The target is a DOMON-like domain-containing protein from Pseudomonadota.

Its sequence: MPALLCHRASPLPPLSACSLSLAWQEDGALQLCYRLIGDISALRLPPLSPAPGFADGLWQHSCCELFVAEGERGYREFNFAPSGNWAAYAFSDYRVRRDWVPDAQPRIRVSHSPSAFELQVDLPAALLPPARPLQLGATAVIETTTPELSYWALQHAGERPDFHRRESFVLSLP

Our starting nanobody, numbered straight along the chain: QVQLVESGGGLVQPGRSLRLSCAASGYGGGFYEMAWYRQAPGKQRELVASIIGSRFTFYADSVKGRFTISRDNGKNTVYLQMNSLKPEDTAVYYCNVDFSEYWGQGTQVTVSS

A model of the two together, with the target as the first chain:
Amino acid sequence: MPALLCHRASPLPPLSACSLSLAWQEDGALQLCYRLIGDISALRLPPLSPAPGFADGLWQHSCCELFVAEGERGYREFNFAPSGNWAAYAFSDYRVRRDWVPDAQPRIRVSHSPSAFELQVDLPAALLPPARPLQLGATAVIETTTPELSYWALQHAGERPDFHRRESFVLSLP
Amino acid sequence: QVQLVESGGGLVQPGRSLRLSCAASGYGGGFYEMAWYRQAPGKQRELVASIIGSRFTFYADSVKGRFTISRDNGKNTVYLQMNSLKPEDTAVYYCNVDFSEYWGQGTQVTVSS
């Protein structure tokens, strides 16, 4: 189970672990589970929306993210918020957006306890590039009640949190 | 696709203040990171200050305590409040968003007695 690491320049919240698990579904969808372990009451987690949908700017608050390489220089970015809102973007190069209209949507479920928070995503196959293995980056932005923001990734590649660096796409998924 | 317009530069005496602003346009949902860089003649462009989200700030050692970066996410505008200016702060100042390779014309700041 890969661990996400808090960027050294960001304040460390009262969490002992941040991790990702992945599983292929029978229909070709990718199931993700982001798991936070620690004092969940210290976190600001947007409440579940009764009508979740696409939204820009989710990274301004607590948000889980997946980056998927597409060819040599391109990639897709997915944002998954505790509210059930989501975003999906395609890039032709480092931070260079390209046109892409997703024809499917992820479904997000959350669960809480005093010591754990889980965000589960069913990511439809239609949203993923067809080539295998997939090269993945996984990140999270975690907001506390103070408030402070912390930036978590499988691997960080600089003095500032920069989730789009290809060097951070370190997870190979066959 | 990103457009950047810097303003607020000028000629000032040492110890005075200037406030720079930069209007940015681009993608919906605003920009993750907004930043100020500067380039003095004969030198490489250097990071001055950066703001991620609404609250996470980063400053070059040479400007800590004197400069303050802020942003208005509703206007996609980033500001640099420059206090206690020194002749060493003389440079063309550029804003940047999302660690991009796109640059505007910049705004000249000259600190001279």
């Amino acid at each position: 189970m890969p661990a996400l690491l808090c960027h050294r320049a960001s304040p460390l919240p009262p969490l002992s672990a941040c991790s990702l698990s992945l599983a292929w579904q029978e229909d070709g969808a990718l199931q993700l589970c982001y798991r936070l372990i620690g004092d969940i009451s210290a976190l600001r987690l947007p409440p579940l929306s009764p009508a979740p949908g696409f939204a820009d700017g989710l990274w301004q608050h607590s948000c889980c993210e997946l980056f998927v390489a597409e060819g040599e220089r391109g990639y897709r970015e997915f944002n998954f918020a505790p509210s059930g809102n989501w975003a999906a973007y395609a890039f032709s190069d480092y931070r260079v957006r390209r046109d892409w209209v997703p024809d499917a949507q992820p479904r997000i479920r959350v669960s809480h306890s005093p010591s754990a928070f889980e965000l589960q995503v069913d990511l439809p196959a239609a949203l993923l590039p067809p080539a295998r293995p997939l090269q993945l980056g996984a990140t999270a932005v975690i907001e506390t009640t103070t408030p402070e923001l912390s930036y978590w990734a499988l691997q960080h590649a600089g003095e500032r949190p920069d989730f789009h660096r290809r060097e951070s796409f370190v997870l190979s998924l066959p | 696709q990103v457009q950047l317009v810097e303003s607020g530069g000028g000629l000032v005496q040492p110890g005075r203040s200037l406030r720079l602003s930069c209007a940015a346009s681009g993608y919906g949902g605003g920009f993750y990171e907004m930043a100020w860089y500067r380039q003095a003649p004969g030198k490489q462009r250097e990071l001055v200050a950066s703001i991620i989200g609404s609250r996470f700030t980063f400053y070059a050692d040479s400007v800590k305590g004197r400069f303050t970066i802020s942003r208005d996410n509703g206007k996609n505008t980033v500001y640099l409040q420059m206090n206690s200016l020194k002749p060493e702060d003389t440079a063309v100042y550029y804003c940047n968003v999302d660690f991009s390779e796109y640059w505007g014309q910049g705004t000249q700041v000259t600190v001279s007695s």

Every structure and every change in binding we discuss is a computed prediction, and none has been measured.

## Variant 1: Y32->W

Y32->W, in the binder's CDR1, is likely an improvement. The tyrosine rests against target W59 and Y151 and hydrogen-bonds to the backbone of P161. Tryptophan keeps all of that and adds packing with V141, P161 and F163, so its larger ring probably fills this hydrophobic pocket better. This variant becomes the current lead.

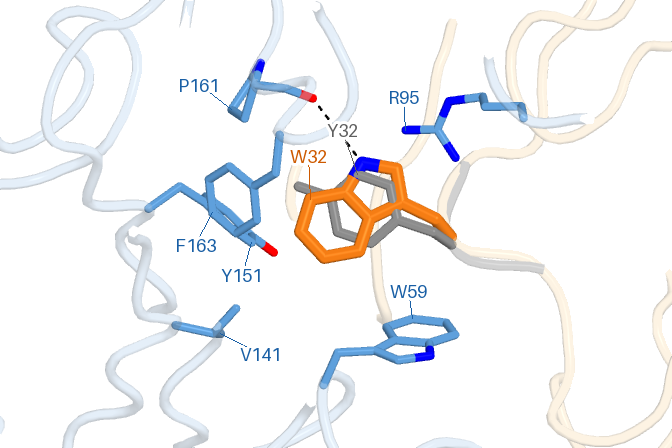
Y32->W, with the old side chain gray, the new one orange, and target residues including W59, V141, Y151 and F163 blue. Throughout, dashed lines are the polar contacts of just the one model drawn; the text goes by what most predictions agree on, which may be fewer bonds.

## Variant 2: W32->H

Here we examine W32->H. Predicted binding is greatly diminished by it. This variant cannot be placed reliably on the target, so we have no new contacts to read. Histidine is smaller and more polar, and presumably cannot replace tryptophan's broad contact with the pocket. We keep W32.

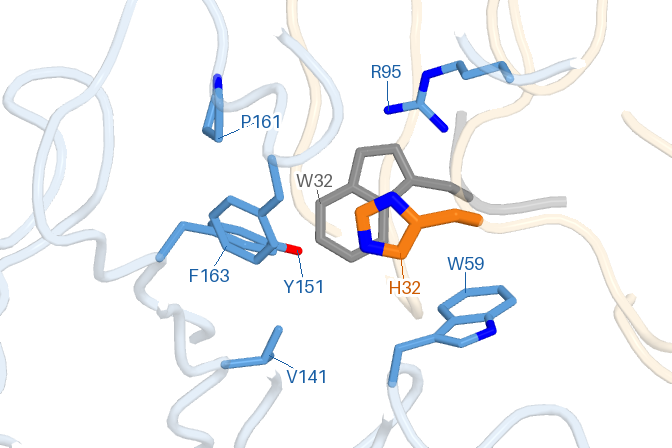
W32->H among target W59, Y151, P161 and F163.

## Variant 3: F58->Y

After F58->Y, in CDR2, modelled binding deteriorates. The phenylalanine lies against target A9, E159, R160 and P161, whereas tyrosine holds no consistent contact with the target. Perhaps the added hydroxyl is hard to accommodate where the plain ring sits. F58 stays.

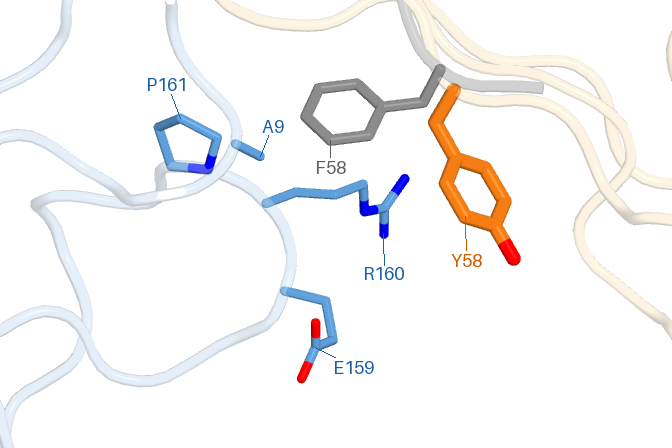
F58->Y beside target A9, E159, R160 and P161.

## Variant 4: I52->L

I52->L, also in CDR2, is likely a setback. Isoleucine sits against target Y151 and P161, and with leucine the binder's placement is uncertain. These side chains share their size and greasy character, so we may suspect that the position of the branch matters, though we have no contacts to confirm it. The current lead stands.

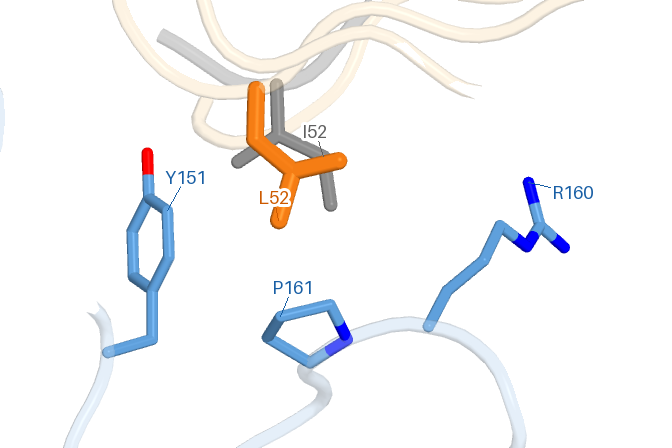
I52->L near target Y151, R160 and P161.

## Variant 5: R55->N

Now we examine R55->N, in CDR2. Computed binding is enhanced by it. In the current lead, arginine only grazes target P147. The shorter asparagine settles against E148 and hydrogen-bonds to the backbone of L149, which plausibly anchors the loop.

Its neighbours adjust too: binder F56 trades target Y151 for H7 and R160, and binder F58 lets go of P161. We carry N55 forward.

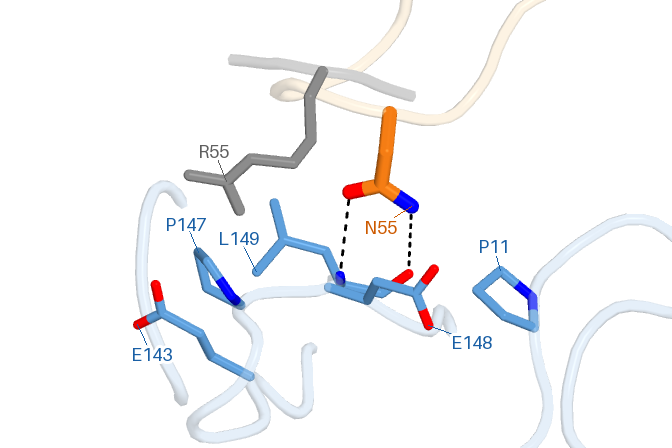
R55->N with target E143, P147, E148 and L149.

## Variant 6: F99->Q

Following F99->Q, in CDR3, predicted binding deteriorates sharply. The phenylalanine ring contacts target Y94, R95, R160 and D162, and the glutamine variant yields no trustworthy arrangement. Notice that arginines, although charged, offer flat groups and carbon chains for a ring to lean on. A flexible amide probably uses those surfaces poorly, and we retain F99.

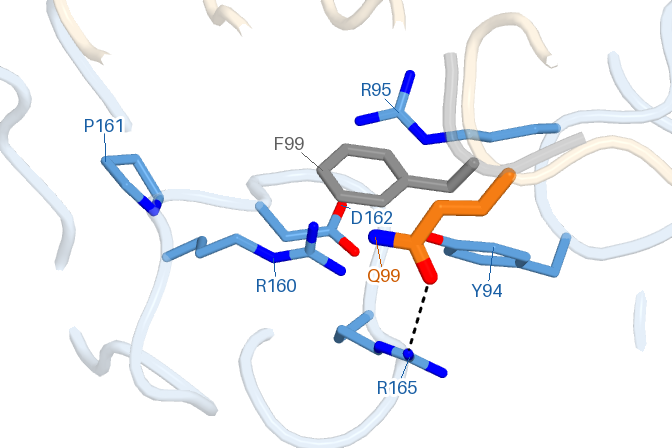
F99->Q amid target Y94, R95, R160 and D162.

## Variant 7: W32->V

Back in CDR1, W32->V is likely a major setback. No dependable model of the complex emerges. Valine is hydrophobic, but it seems far too short to span the target pocket formed by W59, V141, Y151, P161 and F163 as tryptophan does. W32 remains.

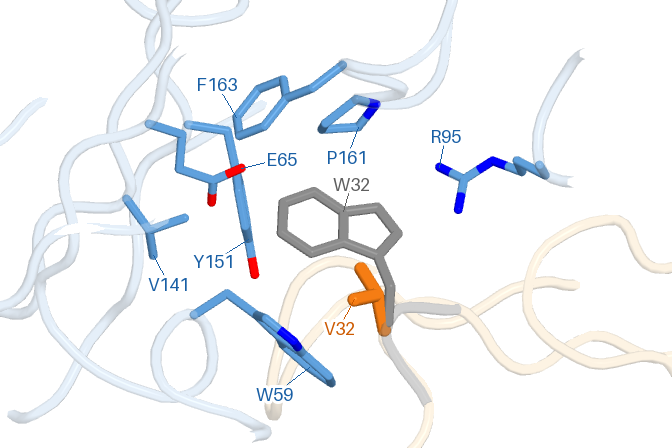
W32->V, with the variant laid onto the earlier design's pose, among target W59, V141, Y151 and F163.

## Variant 8: W32->F

Next we look at W32->F. Expected binding is diminished by it. Phenylalanine still meets target W59 and Y151, but loses V141, F163 and P161, including the backbone hydrogen bond. The position appears to reward both a large ring and a hydrogen-bond donor. Tryptophan supplies the two together, and we keep it.

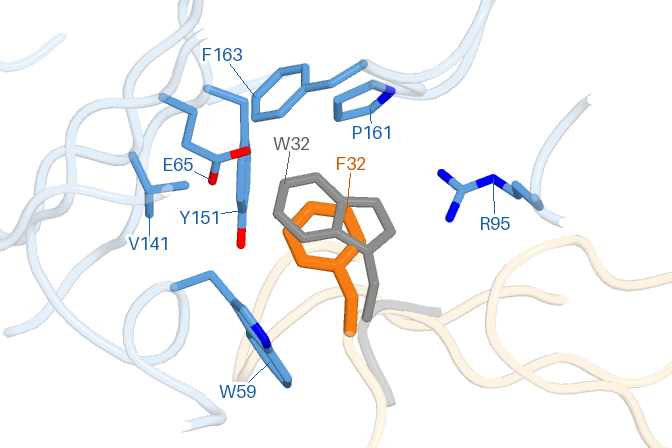
W32->F with target W59, V141, Y151, P161 and F163.

## Variant 9: S50->E

With S50->E, in CDR2, modelled binding falls steeply. Serine touches target R160 and hydrogen-bonds to it. Glutamate makes a salt bridge there, which sounds attractive, but look at the cost. Binder E33 loses its own salt bridge to R160, binder L47 loses contact with the same arginine, and binder I52 comes off target Y151. The larger acid seems to displace partners that R160 already has. We stay with serine.

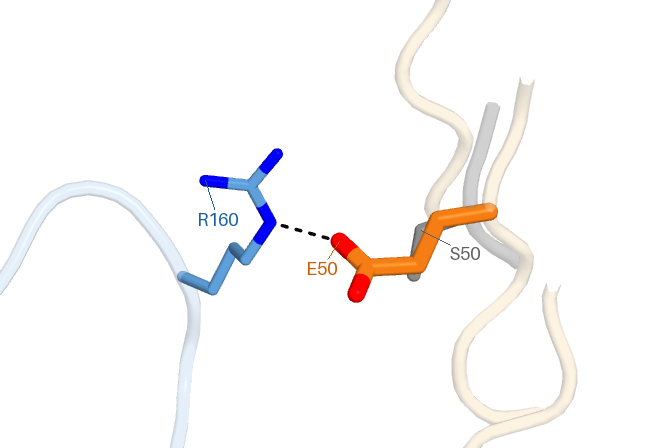
S50->E next to target R160.

## Variant 10: F99->Y

F99->Y, in CDR3, is likely a step backward. Tyrosine keeps target R95, R160 and D162 and adds a hydrogen bond to the backbone of P161, but gives up Y94.

Over in CDR2, binder N55 loses its E148 contact and its hydrogen bond to L149. Binder F56 exchanges H7 for Y151, and binder F58 picks up A9 and P161. The hydroxyl may shift the whole binder, though such mixed changes give no clear cause. F99 stays.

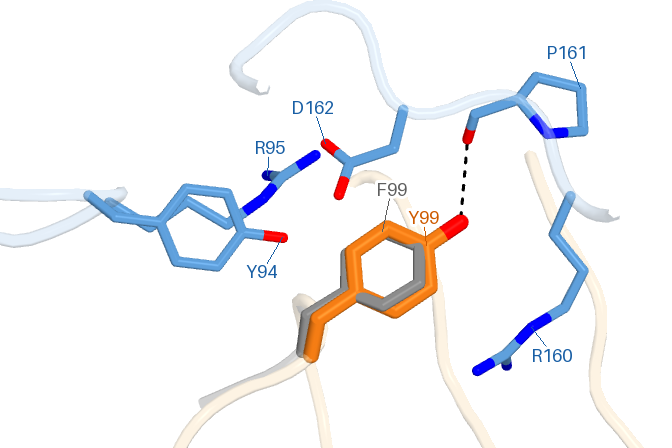
F99->Y beside target Y94, R95, R160, P161 and D162.

## Variant 11: S54->Y

Here we consider S54->Y, in CDR2. Predicted binding is strengthened by it. Serine hardly reaches target L149. Tyrosine lies along P147, E148 and L149 and hydrogen-bonds to E143, so both ring and hydroxyl apparently find use on surface that serine leaves open. Y54 joins the current lead.

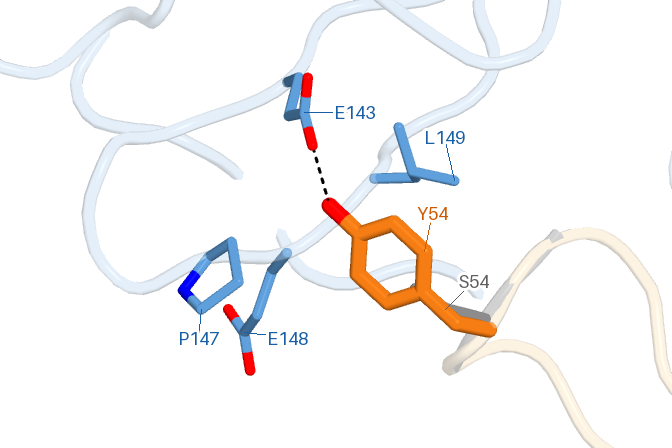
S54->Y alongside target E143, P147, E148 and L149.

## Variant 12: F99->E

After F99->E, computed binding deteriorates badly. Glutamate forms a salt bridge with target R160, but the ring's packing against Y94, R95, R160 and D162 is gone. Binder F58 also loses target E159 and R160, and binder N55 no longer packs against L149. A charge pair seems a poor trade for that much surface, and the current lead is unchanged.

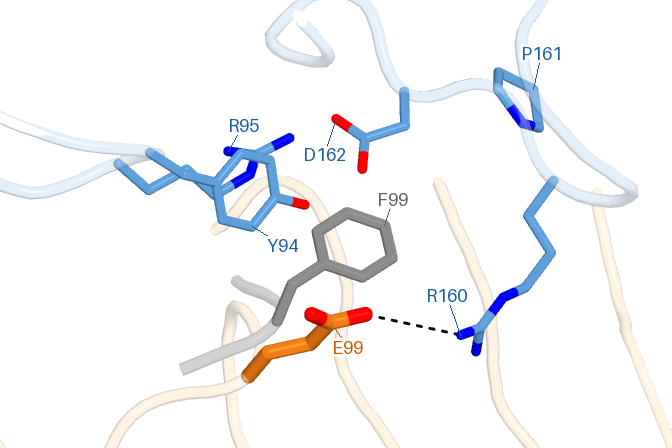
F99->E among target Y94, R95, R160 and D162.

## Variant 13: G30->R

G30->R, in CDR1, is likely a gain. Glycine merely brushes target W59 and Q60, while arginine lies against both and reaches D56. The added contact apparently outweighs a lost hydrogen bond between the backbone of binder G29 and target Q60. A positive charge near D56 may help too, although no salt bridge is modelled. We carry R30 forward.

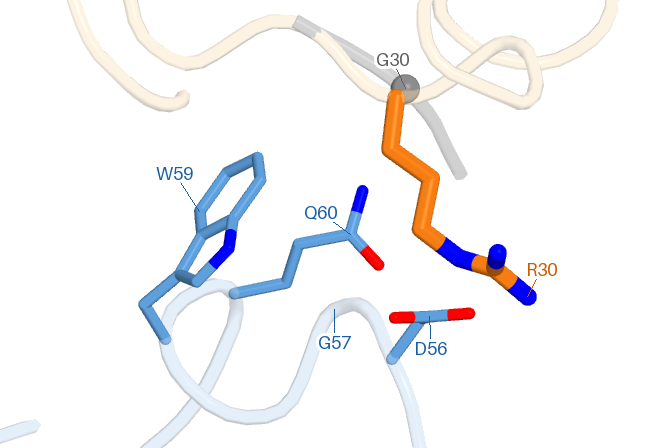
G30->R near target D56, G57, W59 and Q60.

## Variant 14: Y54->E

We turn to Y54->E, in CDR2. Expected binding is greatly weakened by it, and the binder has no reliable placement. Glutamate lacks the ring that covers target P147, E148 and L149, and it would put a negative charge near E143, tyrosine's hydrogen-bond partner. Either could contribute. We keep Y54.

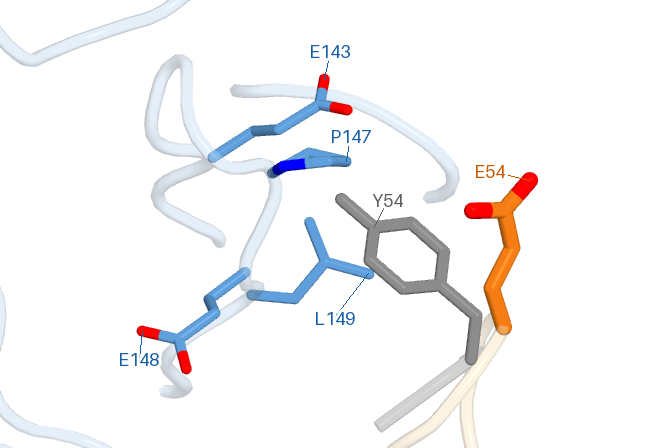
Y54->E with target E143, P147, E148 and L149.

## Variant 15: F56->Q

Following F56->Q, in CDR2, predicted binding drops a long way. Phenylalanine spans target H7, A9, S10, R160 and P161. Glutamine keeps A9 and S10, touches Y151 and hydrogen-bonds to S10, but releases the rest. Binder N55 also loses its hold on target E148 and L149, which suggests that the ring helps seat this part of the loop. F56 remains.

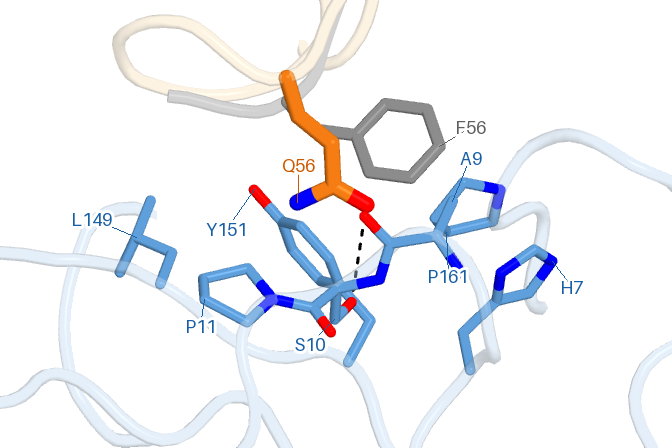
F56->Q beside target H7, A9, S10, Y151 and P161.

## Variant 16: F99->D

F99->D, in CDR3, is likely a severe setback. In the current lead, the ring rests on target R95, R160 and D162, whereas the short aspartate only skims Y94 and R95. Binder L47 and I52 both lose target R160 as well. As with glutamate, a negative charge near the arginines seems unable to replace aromatic packing, so we keep phenylalanine.

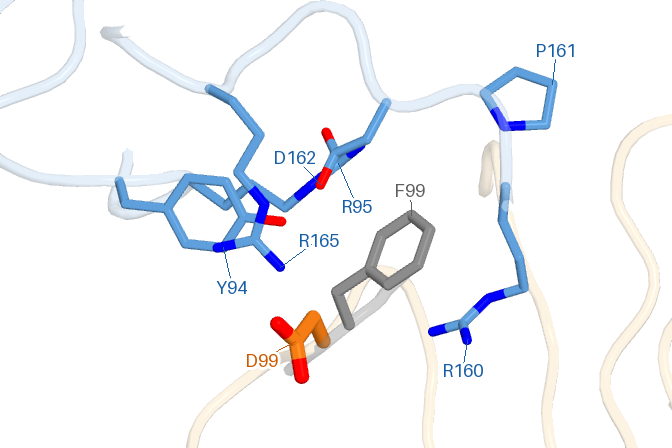
F99->D amid target Y94, R95, R160 and D162.

## What this target wants

Our best design overall combines G30->R, Y32->W, S54->Y and R55->N. It is predicted to bind far better than the starting nanobody, and its interface is modelled with confidence.

Its sequence: QVQLVESGGGLVQPGRSLRLSCAASGYGGRFWEMAWYRQAPGKQRELVASIIGYNFTFYADSVKGRFTISRDNGKNTVYLQMNSLKPEDTAVYYCNVDFSEYWGQGTQVTVSS

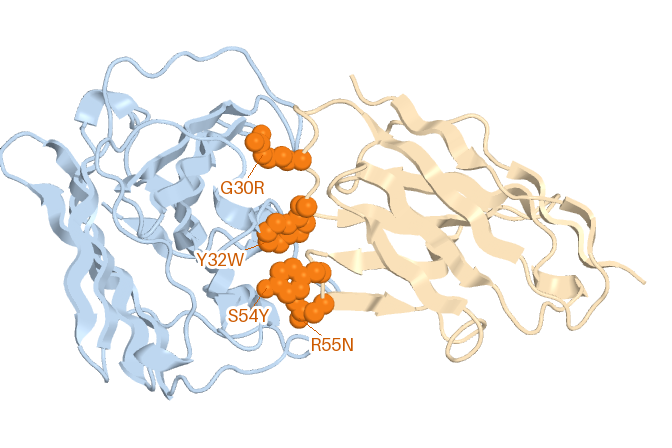
The whole final complex, with the target pale blue, the binder pale orange, and side chains that differ from the start as orange spheres.

So what do the predictions favor? Above all, they favor well-fitted aromatic rings. On the binder, that means tryptophan at 32 for the pocket around target W59, Y151 and F163, and phenylalanines at 56, 58 and 99 around target R160. That arginine also meets binder E33, L47, a small serine at 50 and isoleucine at 52.

Around this core, they favor tyrosine at 54 and asparagine at 55, pairing packing with hydrogen bonds to target E143 and the L149 backbone, and a long arginine at 30 reaching target D56, W59 and Q60.

They disfavor smaller residues at 32, leucine at 52, an added hydroxyl at 58 or 99, glutamine at 56 or 99, and acids at 50, 54 or 99. In these models, a new hydrogen bond or salt bridge tends not to pay when it costs the packing already in place.